Q: The target is a DUF835 domain-containing protein from Halarchaeum, possibly a single domain of it.

Target sequence: MSADPVDDGAPLADLSAGSVALYTLPSGERPLSAIPRAGFENLLVLSTSADLERLERAVVERGGDPAHVGVVPVTGTTVDYDGALWTTERANPSDLTGISIRFSEAFAHVRPGVGWVVVDNLGVLSMYVSEERLFRFVESITSATRERNAHCVLAATEGVLGERTLARLEGLTDRTVSAR

Starting minibinder: QEIRLYVELEVDDDGEFKLTIKNEEGNKLKITNLDEAKEFVESAIDVLKEPIEKDPDNPEYKKRIKELREFLKILDEVEEDYNGGGGHYRIRIR

Modelled complex:
């Protein structure tokens, strides 16, 4: 066993820059545990939760500096947040154009070779838009992160994506990783 | 671009909460934290603001809001003494 980056315990510690992972995790768990510590130096999260204070705490718990983490809140709920995370205005989860605009604004800060992009819950997005629209959106995100030579994590709870949706999404990724 | 959802709510013998939301395409969302379940439903209600503003006399949007609010009320009541009855609900989200 060499001195491999995976020894920091993060499931995606060995994900190469320019690569995309589909990360499946148990119900109730959050995908930030999959990100190596170095990933928090430049992180963009599309967050399907309006509770950004909880996200900030998760960043701190992982040893990250919230000032280096950008968030696009993707929620119908008003986001009332005045903390250290860098945030865009929220986007309506049924408005993929609006989400894409906010993503592009935040993505300007994602650095080649260093940056990580996390889509934190594909299951939530699939409840607001059709499979075809979801696929097109995810395709645009993954294309952008590959072109930037950044890391991309597409997160979903185990066993919740249908066979067709999962197969299409796997076609956009370099790795499928389970937390188990 | 309307997505119909089917919901199933369970509270097991240990009082553990599980909300399963399934769309017509076979994708599921499983939520085991009650606050997260309430957040999803509140977000779904708020997403309907724009369609209602554009078509305020459409009775279907009022019906959807009412159904979602009734479901949110059920979630508010789940915290204790909700005995493990499954239920199936249809909720339309735009």
């Amino acid at each position: 066993m060499s001195a491999d980056p995976v020894d920091d315990g993060a499931p995606l510690a060995d994900l190469s820059a320019g690569s995309v992972a589909l990360y499946t995790l148990p119900s109730g768990e959050r995908p930030l545990s999959a990100i190596p510590r170095a990933g928090f130096e430049n992180l963009l999260v599309l967050s399907t939760s309006a509770d950004l204070e909880r996200l900030e705490r998760a960043v701190v718990e992982r040893g990250g500096d919230p000032a280096h983490v950008g968030v696009v809140p993707v929620t119908g709920t008003t986001v009332d947040y005045d903390g250290a995370l860098w945030t865009t205005e929220r986007a309506n989860p049924s408005d993929l154009t609006g989400i894409s605009i906010r993503f592009s604004e935040a993505f300007a800060h994602v650095r080649p070779g260093v940056g990580w992009v996390v889509v934190d819950n594909l299951g939530v997005l699939s409840m607001y838009v059709s499979e075809e629209r979801l696929f097109r959106f995810v395709e645009s995100i993954t294309s952008a992160t590959r072109e930037r030579n950044a890391h991309c994590v597409l997160a979903a709870t185990e066993g919740v994506l249908g066979e067709r949706t999962l197969a299409r999404l796997e076609g956009l990724t370099d790795r499928t990783v389970s937390a188990r | 671009q309307e997505i119909r959802l089917y919901v199933e709510l369970e509270v097991d013998d240990d009082g553990e909460f599980k909300l399963t939301i399934k769309n017509e395409e076979g994708n599921k969302l499983k939520i085991t934290n009650l606050d997260e379940a309430k957040e999803f439903v509140e977000s779904a209600i708020d997403v309907l603001k724009e369609p209602i503003e554009k078509d305020p006399d459409n009775p279907e949007y009022k019906k959807r809001i009412k159904e979602l609010r009734e479901f949110l009320k059920i979630l508010d009541e789940v915290e204790e003494d909700y005995n493990g009855g499954g239920g199936h609900y249809r909720i339309r989200i735009r």

A: All structures and binding effects described here come from computer prediction, not laboratory measurement.

Q: The first step is V47I. In the binder's first helix, V47 rests against target N92, P93 and Y128. Is the substitution predicted to be affinity-enhancing, affinity-reducing or neutral?

A: Neutral, so the starting design remains the parent sequence. Isoleucine trades target N92 for G76, while binder N27 and S43 each lose a hydrogen bond. The extra carbon seems to fit without adding anything.

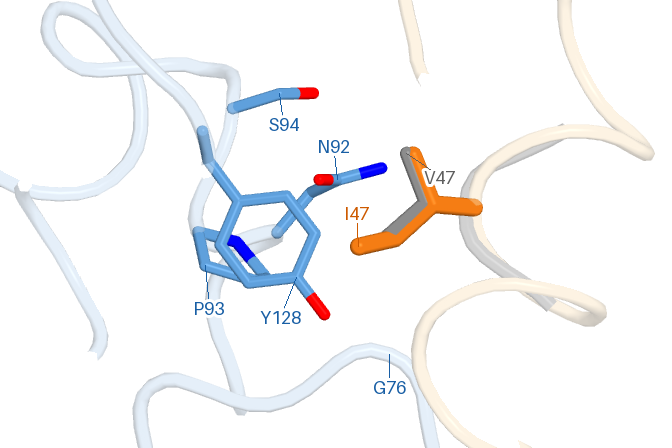
V47I near target G76, N92, P93 and Y128, with the old side chain gray, the new one orange and target residues blue. These views use one predicted model apiece and draw its polar contacts as dashes; the description keeps to bonds found in a majority of the models.

Q: L29G changes a third-strand leucine lying against target V124 and M127. How would you characterise the predicted binding?

A: Severely impaired, with no reliable bound arrangement. Glycine removes the hydrophobic side chain and may also loosen the strand.

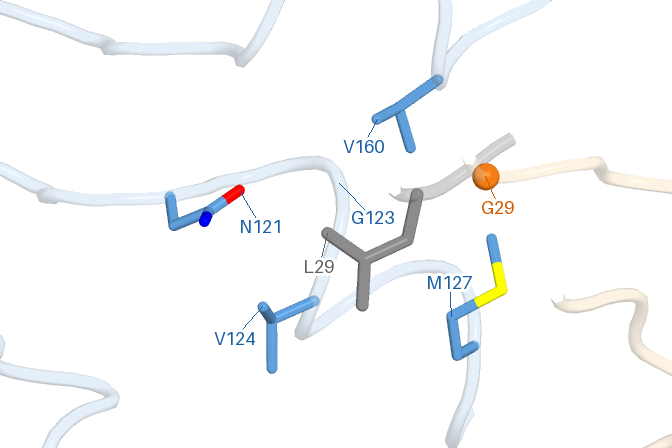
L29G beside target V124, M127 and V160.

Q: Next is N27D+E36D+R94Q. Binder N27 touches target S126 and L161 and hydrogen-bonds to T165 and the G162 backbone. Binder E36 forms salt bridges with target R30 and R54, and binder R94 grazes target S94. True or false: predicted binding weakens.

A: True, and the binder's placement becomes uncertain. Aspartate at 27 cannot donate a side-chain hydrogen bond as asparagine can, but no substitution is isolated here.

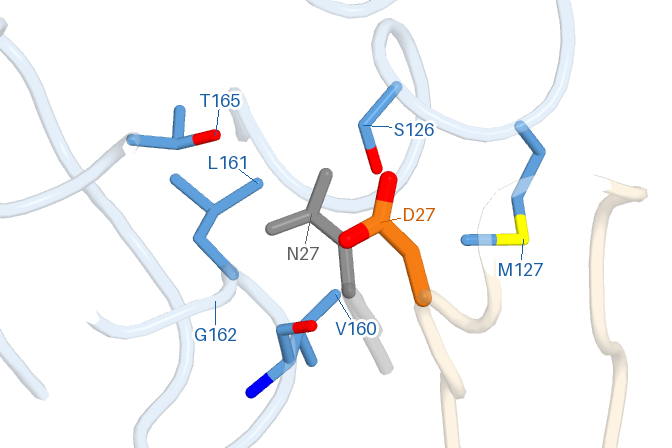
N27D near target S126, L161, G162 and T165.

Q: E36D+A44L alters the first helix, where E36 pairs with those target arginines and A44's backbone hydrogen-bonds to target Y128. How do you classify its predicted effect?

A: Affinity-enhancing, and this becomes the parent sequence. Binder D36 keeps both salt bridges, and L44 packs against the tyrosine. Added hydrophobic contact is a plausible reason, though the two substitutions share the result.

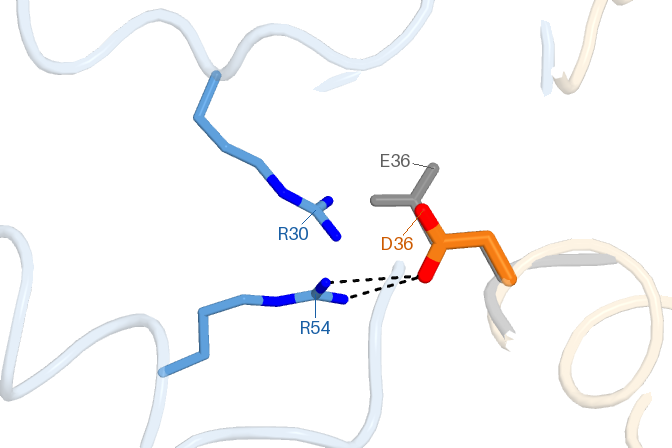
E36D with target R30 and R54.

Q: In L5Y+I21L, both original residues, one in a loop and one in the second strand, contact target M127. What is the predicted outcome?

A: Impaired binding. Both replacements only brush the methionine, and binder D36 loses its salt bridge to target R30. The new shapes probably fit less well around M127.

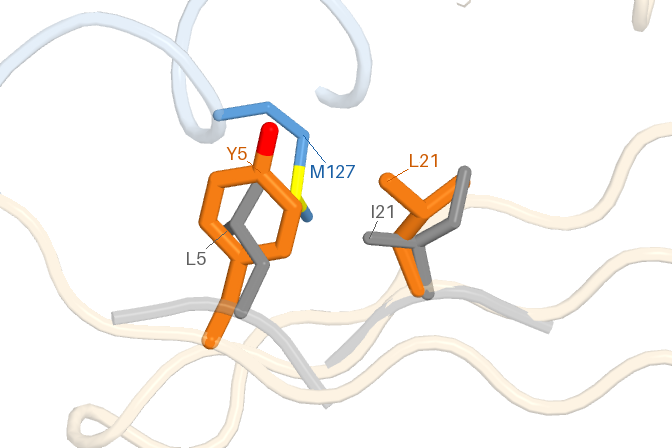
L5Y+I21L around target M127.

Q: L5M replaces that same leucine against target M127. True or false: the modelled binder is weaker.

A: False; its predicted binding barely shifts, and the parent sequence stays. Methionine keeps the contact, and binder N23 now reaches M127 too. A flexible hydrophobic chain apparently serves as well as leucine.

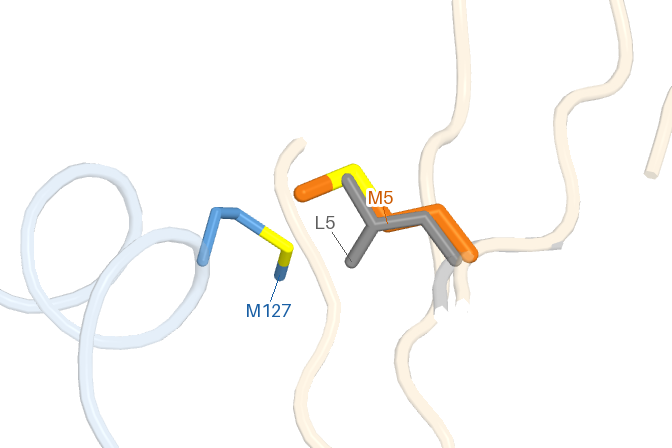
L5M beside target M127.

Q: N27K replaces the asparagine that meets target S126, L161, G162 and T165. Which class do the predictions put it in?

A: Neutral, so N27 stays. Lysine instead forms a salt bridge with target E131, while binder K28 loses its backbone pairing with target V160. The gains and losses may cancel.

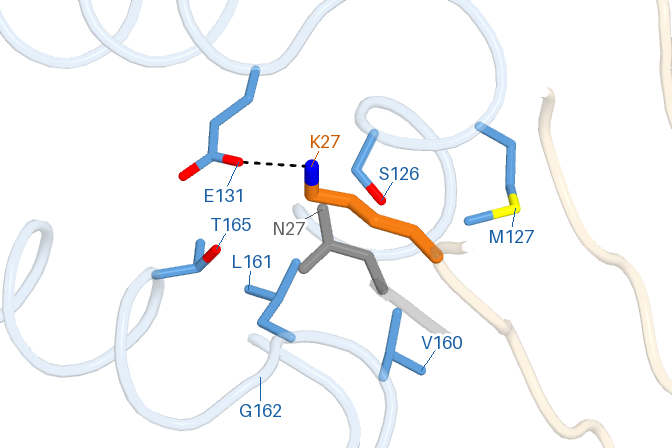
N27K with target S126, E131, G162 and T165.

Q: K30H changes a third-strand lysine that lies on target V160 and hydrogen-bonds through its backbone to target S27. Characterise the predicted result.

A: Essentially unchanged binding, and it is not carried forward. Histidine hardly reaches either residue, and binder D36 loses its bridge to target R30. Those contacts may individually matter little.

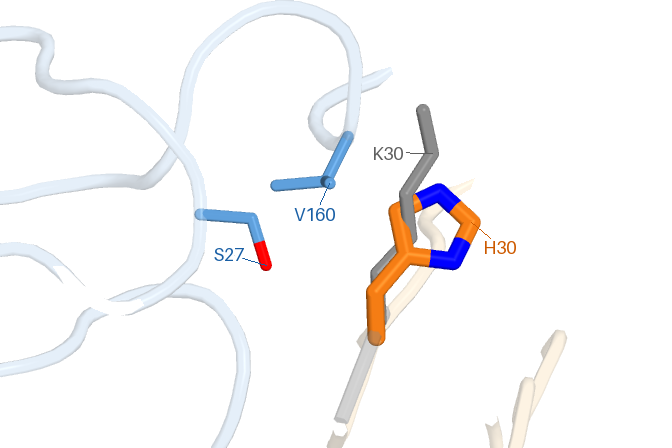
K30H near target S27 and V160.

Q: Now E25R+F40I. Binder loop residue E25 touches target S130 and E131, hydrogen-bonding to the latter's backbone despite their like charges. F40, in the first helix, covers target V124, M127 and Y128. True or false: predicted affinity falls.

A: True, steeply, and no dependable complex emerges. Arginine might seem suited to E131, but it comes with the loss of a large ring from the hydrophobic patch. That loss is a likely cause, though either substitution could be responsible.

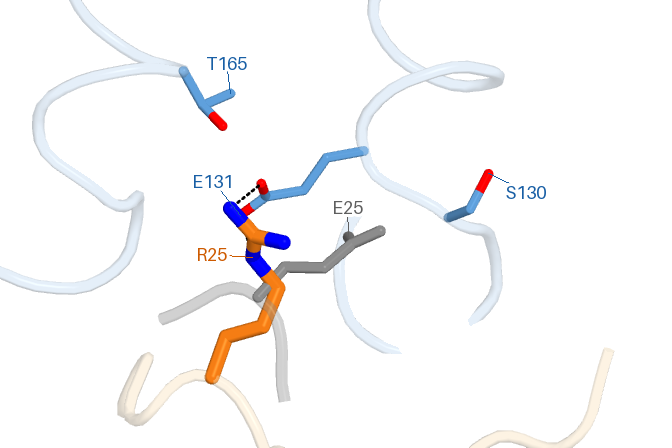
E25R near target S130 and E131.

Q: In I3L+K38I+E42Q, binder loop residue I3 contacts target Y128 and V129. In the first helix, K38 has no lasting target contact and E42 skims target T77. Is predicted affinity enhanced, reduced or neither?

A: Enhanced, giving a new parent sequence. Binder L3 retains only V129, I38 stays clear of the target, and Q42 still skims T77. The contacts do not explain the gain.

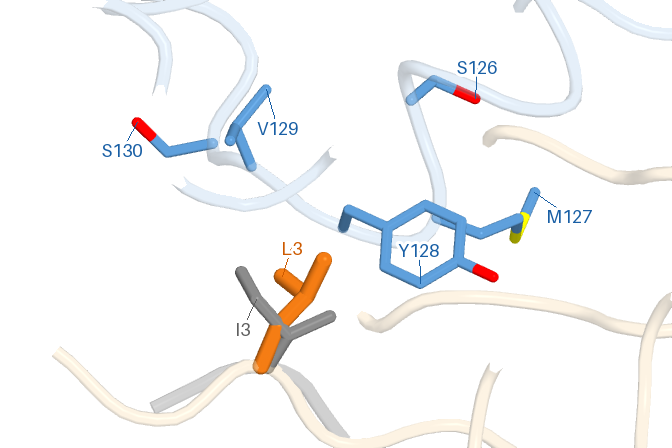
I3L near target Y128 and V129.

Q: F17V changes a second-strand residue with no consistent target contact. What happens to modelled binding?

A: It improves, and V17 is kept. Valine makes no steady contact either, but binder L29 shifts from target G123 to V160, and binder S43 gains a backbone hydrogen bond to target T77. The effect is presumably indirect, through the binder's own packing.

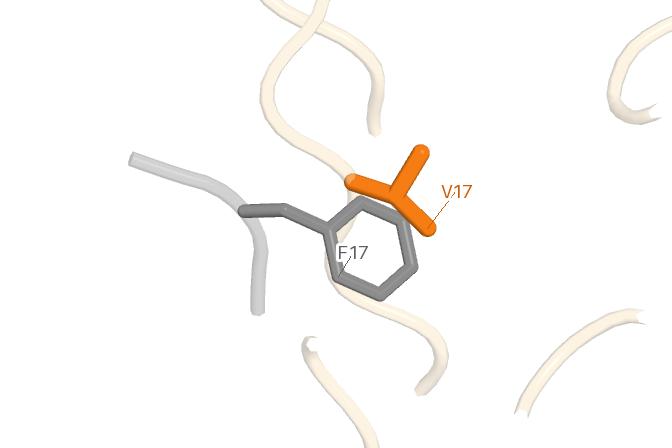
F17V, with no target residue close enough to draw.

Q: Next is E25S+L29Q+V47I. Binder E25 meets target S130 and E131, L29 lies on target V124, M127 and V160, and V47 touches target P93 and Y128. True or false: the binder is predicted to weaken.

A: True, by a large margin. Binder S25 scarcely reaches E131, Q29 loses V124, and I47 adds target G76. V47I alone is neutral on the starting design, so suspicion falls on the other two. A polar amide on the hydrophobic patch is a likely cost, consistent with L29G.

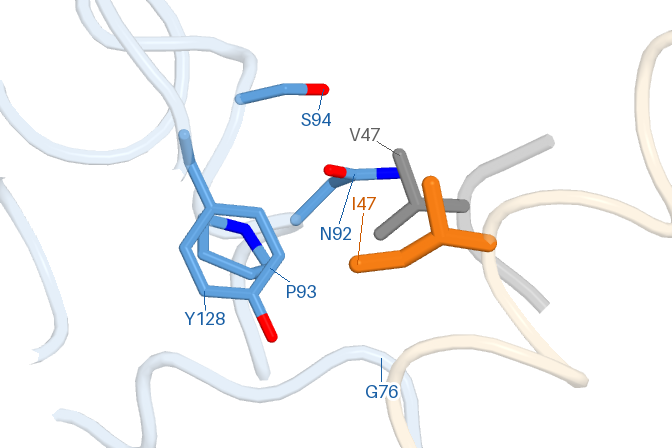
V47I among target G76, P93 and Y128.

Q: P51K replaces a first-helix proline that has no regular target contact. How is it classified in the predictions?

A: Affinity-enhancing, and it joins the parent sequence. Lysine only grazes target S94, but binder E50 gains a salt bridge with target R90, and binder L3 reaches target Y128. Removing proline may let the helix sit better.

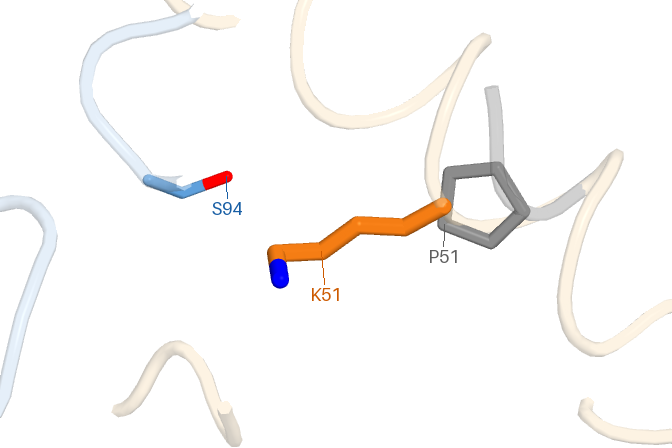
P51K near target S94.

Q: L5F replaces the binder leucine resting on target M127. Characterise the computed outcome.

A: Greatly impaired binding. Phenylalanine still touches the methionine, but binder I21 no longer does, and binder S43 loses its bond to target T77. Alongside L5M and the variant containing L5Y, this suggests that a rigid ring crowds the site.

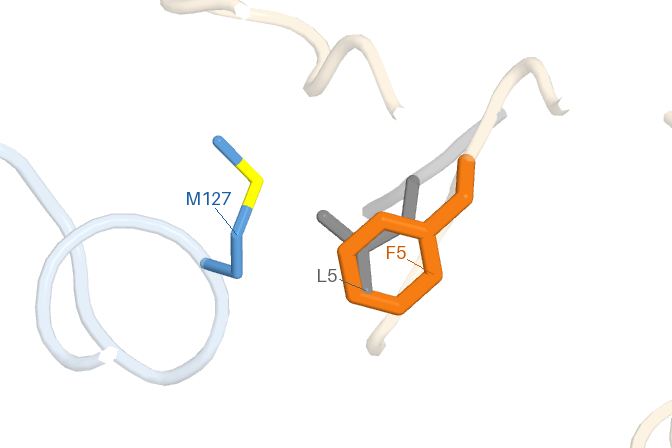
L5F against target M127.

Q: In E39D+R64M+Y89K, first-helix E39 touches target S49 and hydrogen-bonds to it and to the A50 backbone. Binder R64, in the second helix, and Y89, in a loop, have no persistent target contact. True or false: predicted binding weakens.

A: False, it is predicted to strengthen, and all three are kept. Binder D39 gives up the S49 hydrogen bond but keeps its other contacts, while M64 and K89 remain off the interface. Binder F40 gains contact with target V124, and binder S43 and L44 gain hydrogen bonds to target T75 and Y128 respectively. The shorter acid may seat the helix better, but its share cannot be separated.

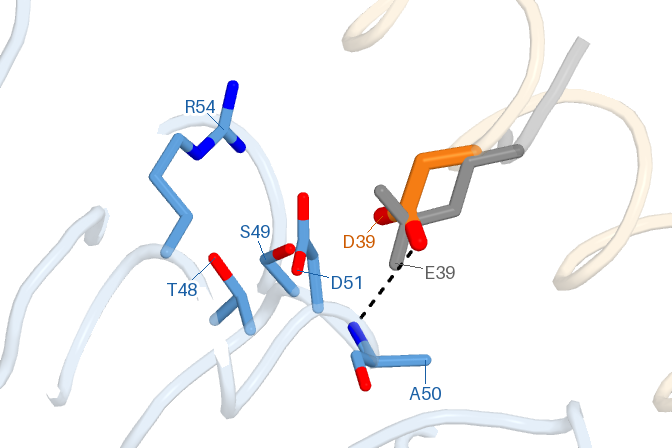
E39D with target S49 and A50.

Q: Which design is best overall?

A: That latest variant, predicted to bind far better than the start, with a confidently modelled interface. It carries I3L+F17V+E36D+K38I+E39D+E42Q+A44L+P51K+R64M+Y89K.

Final sequence: QELRLYVELEVDDDGEVKLTIKNEEGNKLKITNLDDAIDFVQSLIDVLKEKIEKDPDNPEYKKMIKELREFLKILDEVEEDYNGGGGHKRIRIR

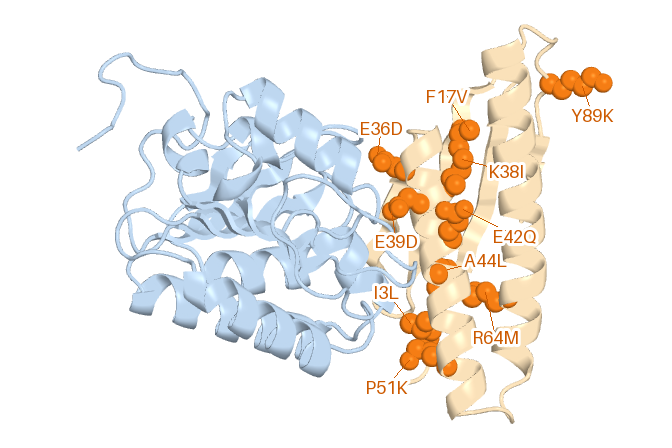
The final complex, with the target pale blue, the binder pale orange and side chains that differ from the start as orange spheres.

Q: What does this target want from a binder?

A: The predictions favor hydrophobic cover over target V124, M127 and Y128, supplied by binder L3, L5, I21, L29, F40, L44 and V47. Position 29 appears to need a substantial nonpolar side chain, and position 5 suits leucine or methionine. Phenylalanine at 40 is worth keeping, though it is never changed alone.

Around that patch, the favored design places an acid at binder 36 facing target R30 and R54, and an aspartate at 39 by target S49 and A50. Binder S43 hydrogen-bonds to the target's T75 to T77 loop, while the backbones of binder K28 and K30 bond to target V160 and S27. Binder positions 27, 30 and 47 tolerate some change, and valine at 17 and lysine at 51 help with little or no direct contact.

The predictions argue against aromatic rings at binder 5 and glycine at 29. With less certainty, because they appear only in combinations, they also disfavor glutamine at 29, aspartate at 27, isoleucine at 40 and replacing E25.